Substitutions in a minibinder against a DUF1249 protein

The starting design, a 94-residue minibinder, sat across the loops and a helical face of a DUF1249 domain-containing protein from Guyparkeria. All structures and binding outcomes described here were computed, and none came from an experiment.

Target sequence: MNVNTGIPHYTEHDPFDQLMDLYEQNYILIRRLLGDLRRLTPGDEFTLGFQVIARVTERGRFTLELAFTDHAALDSQQQPVTLRVRIYLDARSAELHDPRHPAACLKADRTECNRARQSRNRLLQRWLLARLRRH

Starting binder sequence: PSDEILNFDSVEEEIEWLKELMKEDDNKIDTLSDEEKHRKMKEIAERAAEEARRRGLDVEVVDVDDLPEEDDINTLWVMDGGVAVPIVIRPKSN

The predicted pose of the binder on its target:
């Protein structure tokens, strides 16, 4: 039972902690797929098994952006899927971006924003796990 | 009629067949919300899964949160942005 008034605490894991765990798990999974991320530069490309290509699209001092193109998957336009992932090297975390909705989480409600990010990044986690099992 | 039972040698072949079955829409969805995308993608996936089951394939549309770990490798992903509709492909038992 959550002792805080007005905000129920329904699970044994805090949603914010769950999200930070997902970011770190996704970072670890990407490291397992691609190796040492600190040496990657834009234009680097990896074949990740069944019809999946990873490409480094941008690199900053502490950030890295990847595009995973999955030809075995379909989007709503029935095209191969591209997942765009931003990596924060100093925080050892990775998150899924949706470039068609880059401002999707602009709400002031931190709880709803974190829930949407949690769902999106759980999808990334499951997808990365599937790649590792095929890889 | 195209009701012949299908039998593929690999999950990869089933995935390619399902992908071709789902091609045909001229859906442009640049402005759809994630909820609308999910509903549309689910409709497409369920229609394809129903056709596949008529052809003797053991497929199921599941929520990503309900997808068992052992089924991840036998899954065609229909996904866009943060939205996914997995179609699990299972070998026939017996």
């Amino acid at each position: 039972m959550n002792v805080n008034t007005g905000i129920p605490h329904y699970t044994e894991h805090d949603p914010f902690d769950q999200l930070m765990d997902l970011y770190e798990q996704n970072y670890i999974l990407i490291r397992r797929l691609l190796g040492d991320l600190r040496r990657l530069t834009p234009g680097d490309e990896f074949t990740l098994g069944f019809q999946v290509i990873a490409r480094v699209t941008e690199r900053g001092r502490f950030t890295l952006e990847l595009a995973f193109t999955d030809h075995a998957a379909l989007d709503s336009q029935q095209q191969p899927v591209t997942l765009r992932v931003r990596i924060y090297l100093d925080a050892r975390s990775a998150e899924l971006h949706d470039p068609r909705h880059p401002a999707a989480c602009l709400k002031a409600d931190r709880t709803e924003c974190n829930r949407a990010r949690q769902s999106r990044n759980r999808l990334l986690q499951r997808w990365l796990l599937a790649r590792l099992r095929r890889h | 009629p195209s009701d012949e039972i299908l039998n593929f040698d690999s999950v990869e072949e089933e995935i390619e067949w399902l992908k071709e079955l789902m091609k045909e829409d001229d859906n442009k969805i640049d402005t759809l919300s994630d909820e609308e995308k999910h509903r549309k993608m689910k409709e497409i996936a369920e229609r394809a899964a129903e056709e596949a089951r008529r052809r003797g394939l053991d497929v199921e549309v599941v929520d990503v949160d309900d997808l068992p770990e052992e089924d991840d490798i036998n899954t065609l992903w229909v996904m866009d942005g943060g939205v996914a509709v997995p179609i699990v492909i299972r070998p026939k038992s017996n």

The binder's first helix lay along target loop residues F50, Q51 and H71 to S76. In its second strand, W77 and M79 made backbone hydrogen bonds with target L74 while their side chains reached the target helix around W127. The preceding binder loop met target R126, R133 and R134. Each design was compared with the parent sequence, the best up to that point, and substitutions were carried forward only where stated.

K23D with D25I made the modelled interaction far weaker. In the binder's first helix, K23 had grazed target Q78, while D25 had no stable partner. The design could not be placed reliably, a loss these sparse contacts did not explain.

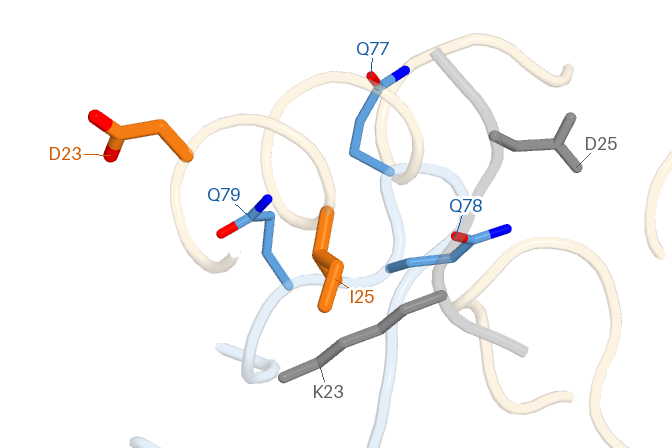
K23D and D25I are overlaid on the earlier pose near target Q77, Q78 and Q79, with old side chains gray, new ones orange and target residues blue. The close-ups each come from a single predicted structure, whose polar contacts are dashed; a bond that most other predictions lack is treated as absent in the text.

I73V with W77Y was predicted to diminish binding greatly. Binder loop residue I73 had rested against target R133 and R134, and strand residue W77 against target R126 and W127. No dependable pose emerged. Both replacements were smaller, so lost packing at either site may have been responsible.

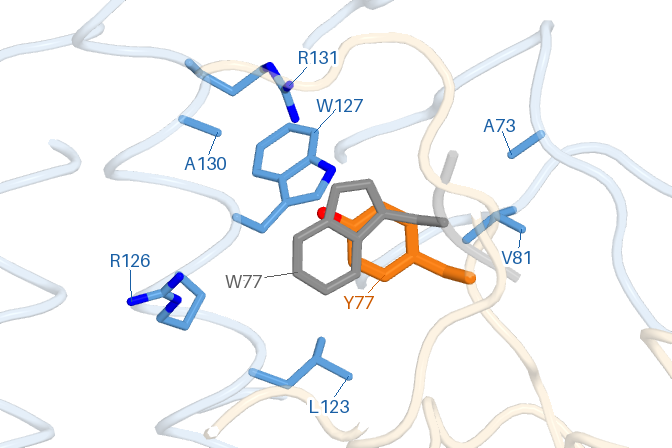
W77Y is shown among target A73, R126, W127 and A130.

With L76M and V78Y in the second strand, the modelled interaction became much weaker. Binder L76 had only brushed target A72 and A73, and V78 had brushed target L74 and D75. The new placement was uncertain, perhaps because the longer side chains disturbed the strand's fit along this loop.

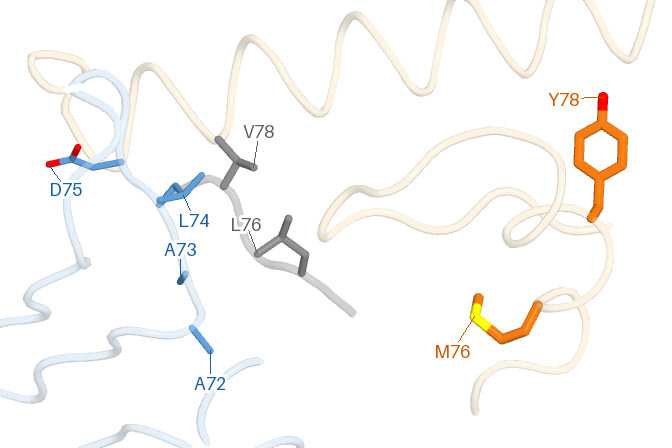
L76M and V78Y are overlaid on the earlier pose beside target A72 to D75.

D26M with D65E was predicted to boost binding greatly. In the first helix, D26 had lacked a steady contact, whereas M26 lay against target L74, D75 and S76. In the binder loop, the longer E65 turned a glancing contact with target R122 into a salt bridge. Methionine plausibly helped by covering a leucine and removing a negative charge near target D75, although neither substitution was tested alone. Both entered the parent sequence.

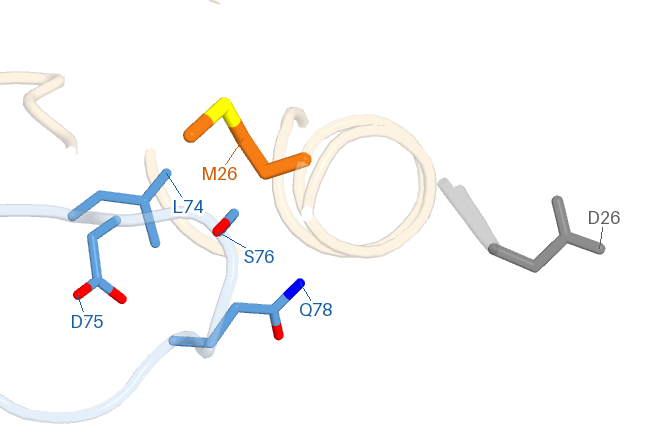
D26M is shown beside target L74, D75 and S76, with the old binder overlaid on the new pose.

W77I and D80W, in the second strand, left the modelled interaction far weaker. Binder W77 had touched target A73, R126 and W127, while D80 had hydrogen-bonded to target S76 and paired with target R100. The design found no reliable position. Isoleucine lacks tryptophan's broad ring, and tryptophan cannot form a salt bridge, so either change could have been costly.

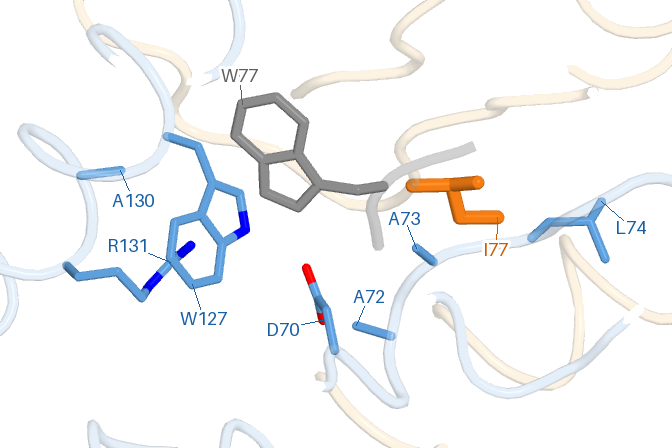
W77I is shown near target A72, A73, L74 and W127.

Predicted binding diminished with E24Q and D71W. Binder position 24, in the first helix, had no steady contact before or after, and loop position 71 still only skimmed target R133. The cost may have been indirect, since binder E69 lost its packing against R133 and binder N74 its hydrogen bond to target R134.

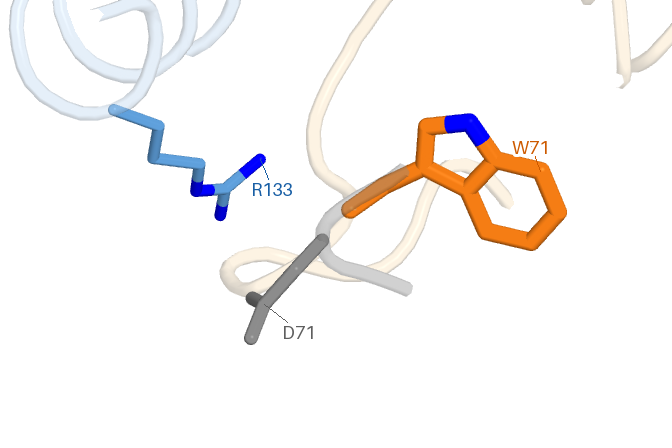
D71W is shown near target R133, with the old binder overlaid on the new pose.

The design carrying L67D and A84R had a much weaker modelled interaction. Binder loop residue L67 had lightly touched target R126 and R133, and A84, in the third strand, had sat against target L123. No trustworthy pose remained. Both substitutions put charge in place of nonpolar groups, and arginine may have been too large beside the leucine.

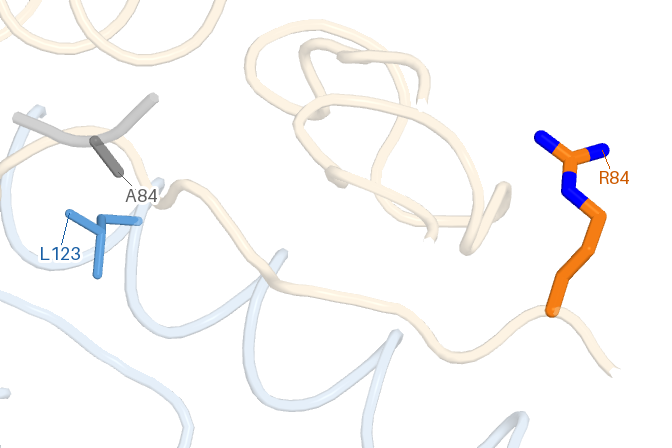
A84R is overlaid on the earlier pose next to target L123.

K37H with W77N sharply diminished predicted binding. K37, in the binder's second helix, had stood near the like charge of target R100, so a mostly neutral histidine might have brought relief. Yet the design could not be positioned with confidence, probably because a small, polar asparagine could not replace the ring against target A73, R126 and W127.

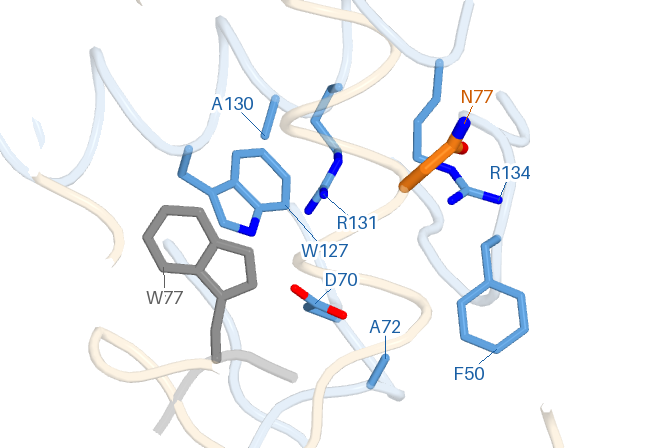
W77N is overlaid on the earlier pose near target A72, W127 and A130.

The modelled interaction grew far weaker with E12I and E65W. In the first helix, I12 kept contact with target F50 but lost Q51. In the loop, W65 exchanged the salt bridge to target R122 for packing against R122 and L123, and hydrogen bonds to target S76 and R134 disappeared elsewhere. One or both positions appeared to favor a polar side chain.

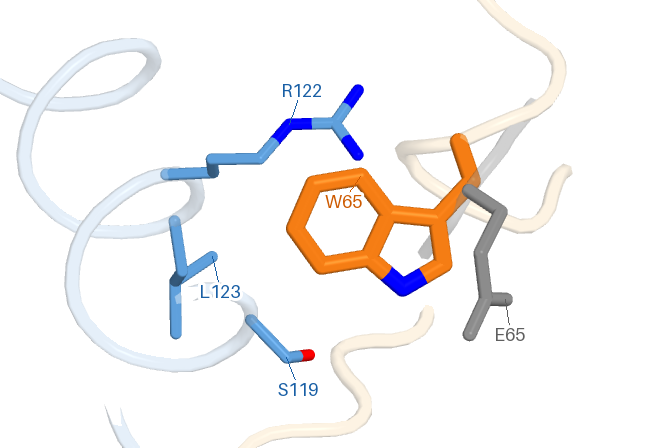
E65W is shown near target S119, R122 and L123, with the old binder overlaid on the new pose.

D30E with I73L left predicted binding about the same. In the first helix, E30 still touched target Q77 but lost the hydrogen bond to target S76. In the loop, L73 gave up a backbone hydrogen bond to target R134. Neither bond seemed essential here, and the parent sequence was retained.

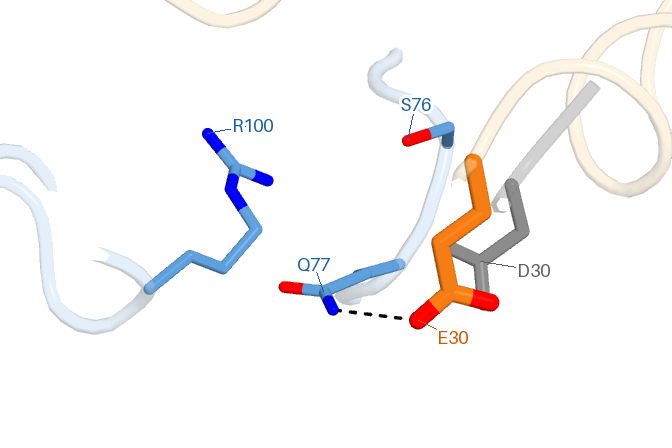
D30E is shown with target S76, Q77 and R100.

Combining I29H with N74L weakened the modelled interaction severely. I29, in the first helix, had scarcely reached target S76, and N74, in the second strand, had hydrogen-bonded to target R134. Leucine's side chain cannot make that bond, but with no reliable pose the cause remained unclear.

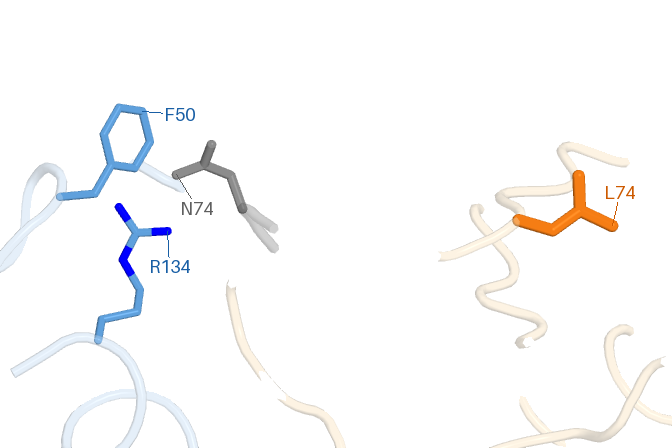
N74L is overlaid on the earlier pose near target F50 and R134.

N27A with V78L made the modelled interaction stronger. In the second strand, V78 had hardly reached target L74, whereas the longer L78 packed against it. In the first helix, A27 made only light contact with target S76, as N27 had, and also grazed target Q78. Better nonpolar coverage of L74 was a likely explanation, though alanine may also have stabilized the helix. Both substitutions were kept.

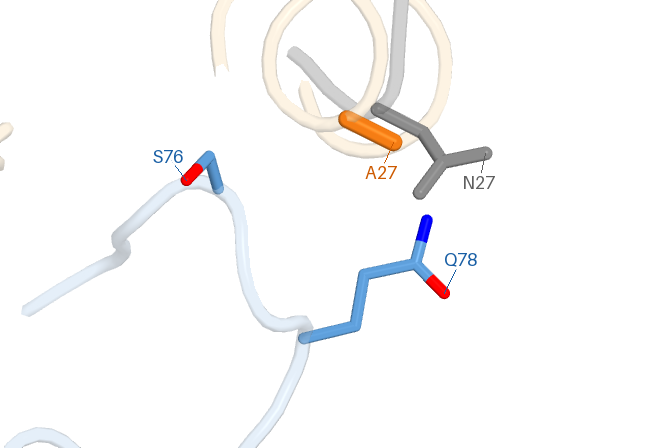
N27A is shown beside target S76 and Q78.

E12Q with E65D was predicted to boost binding. Binder Q12 preserved the contacts with target F50 and Q51 while shedding a charge. Binder E65 had by then only a marginal contact with target R122, and the restored aspartate formed a salt bridge with target R126 instead. The backbone of binder L67 also gained a hydrogen bond to target R133. The contributions could not be separated, and both substitutions joined the parent sequence.

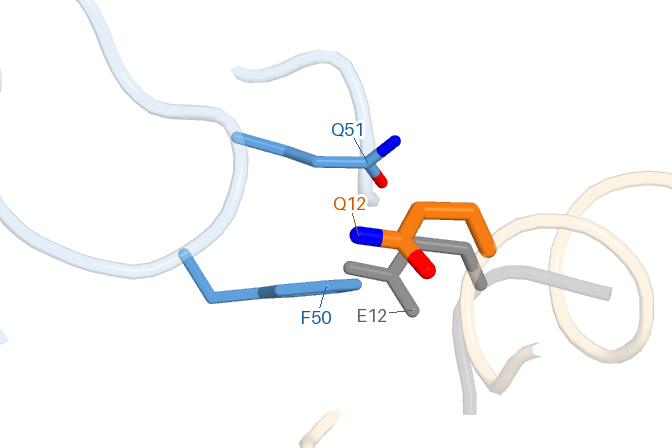
E12Q is shown with target F50 and Q51.

With K19N and K23Q in the first helix, the modelled interaction became weaker. Both new residues touched target L74, but the hydrogen bonds from K19 to the target H71 backbone and from K23 to target Q78 were gone. Binder W77 also lost its backbone pairing with target A72. These losses apparently outweighed new contacts with target S119 and L123.

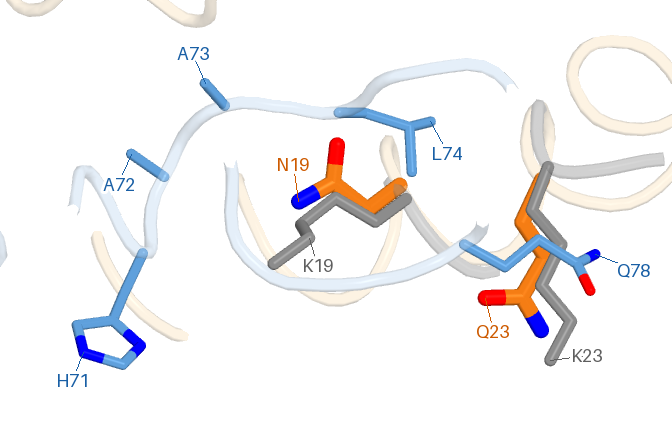
K19N and K23Q are shown near target H71, L74 and Q78.

K19S with M26H diminished predicted binding. Binder S19 hydrogen-bonded to target Q79 in place of lysine's contacts with H71 and L74, suggesting that reach mattered. Binder H26 kept methionine's partners and added target S76, although its more polar ring may have suited L74 less well.

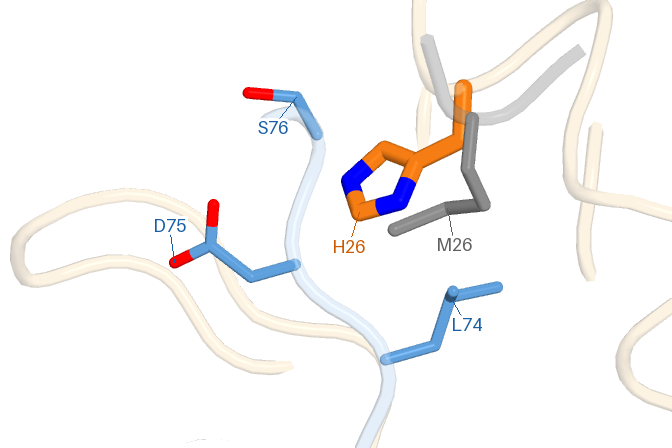
M26H is shown against target L74, D75 and S76.

I15F and K19D gave a far weaker modelled interaction. In the first helix, I15 had spanned target F50 and A72, but F15 met only A72. Binder D19 made just faint contact with target H71 and L74. Aspartate, short and negative, cannot donate a hydrogen bond as lysine does, which probably added to any poor fit of the phenyl ring.

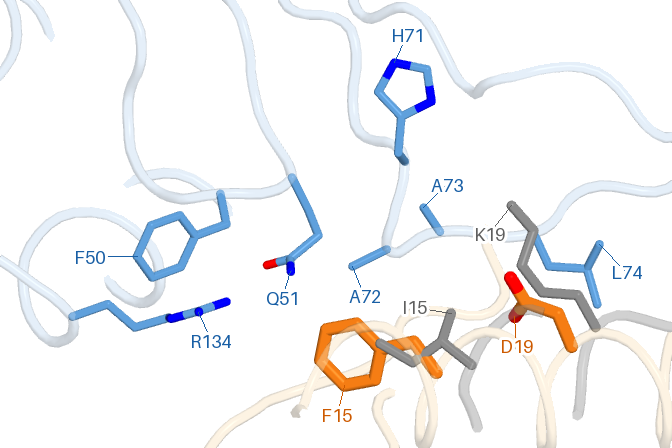
I15F and K19D are shown near target F50, H71, A72 and L74.

Predicted binding fell steeply with D30N and W77H. Binder N30 still hydrogen-bonded to target S76 but lost the bond to Q77 and the salt bridge to R100. Binder H77 preserved the backbone pairing with target A72 and L74, yet lost the packing against A73, R126, W127 and A130. Backbone pairing alone seemed unable to make up for these side chains.

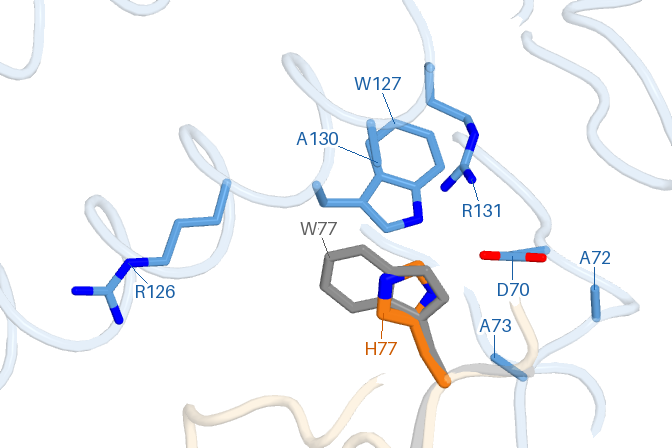
W77H is shown among target A73, R126, W127 and A130.

M26N with W77F made the modelled interaction weaker. Binder N26 still touched target L74 but no longer D75. Binder F77 retained the backbone pairing and most of the packing, exchanging target R126 for R131. The decline was milder than in other designs replacing W77, suggesting that a nonpolar ring was a partial substitute, though the accompanying substitutions differed.

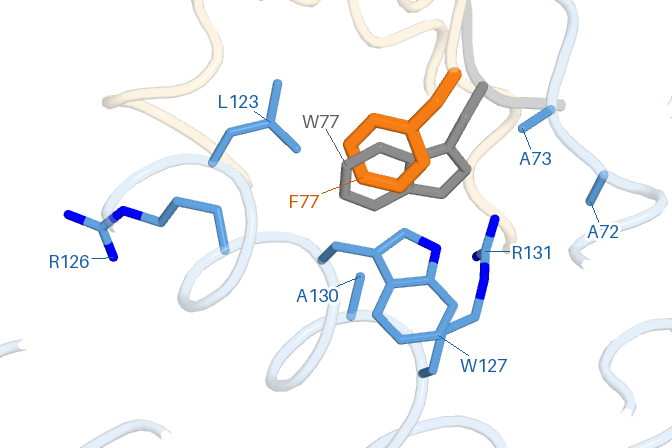
W77F is shown among target A73, R126, W127, A130 and R131.

The best design overall carried E12Q, D26M, N27A and V78L, with position 65 returned to aspartate. Its interface was modelled with confidence, and its predicted binding was far stronger than that of the starting design.

Final binder sequence: PSDEILNFDSVQEEIEWLKELMKEDMAKIDTLSDEEKHRKMKEIAERAAEEARRRGLDVEVVDVDDLPEEDDINTLWLMDGGVAVPIVIRPKSN

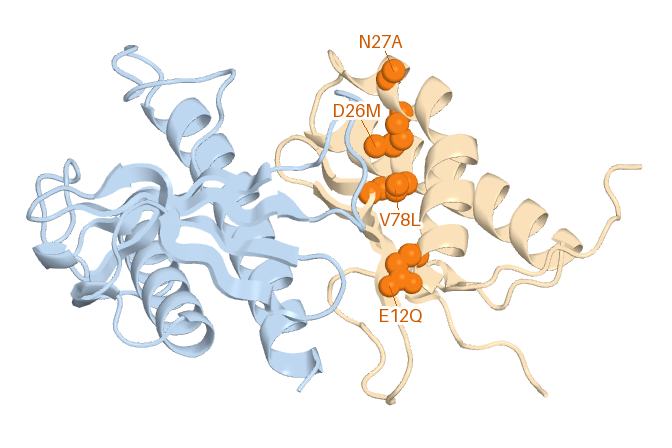
The final complex is shown with the target pale blue, the binder pale orange and side chains differing from the start as orange spheres.

The predictions favored a binder strand that paired its backbone with target A72 and L74 and presented large nonpolar side chains, W77 and M79, to the surface around target W127. They also favored nonpolar cover for target L74 from binder M22, M26 and L78, with a small alanine at 27, and with I15 and a polar Q12 against target F50. Around this core, the preferred design had a long hydrogen-bond donor at binder position 19, aspartates at 30 and 80 facing target S76 and R100, and an acidic residue at 65 near the target's helical arginines. Because substitutions came in pairs, these individual preferences remained inferences. The predictions argued against replacing binder W77, shortening K19, putting bulky aromatics at 15, 65, 78 or 80, and introducing charge at 67 and 84.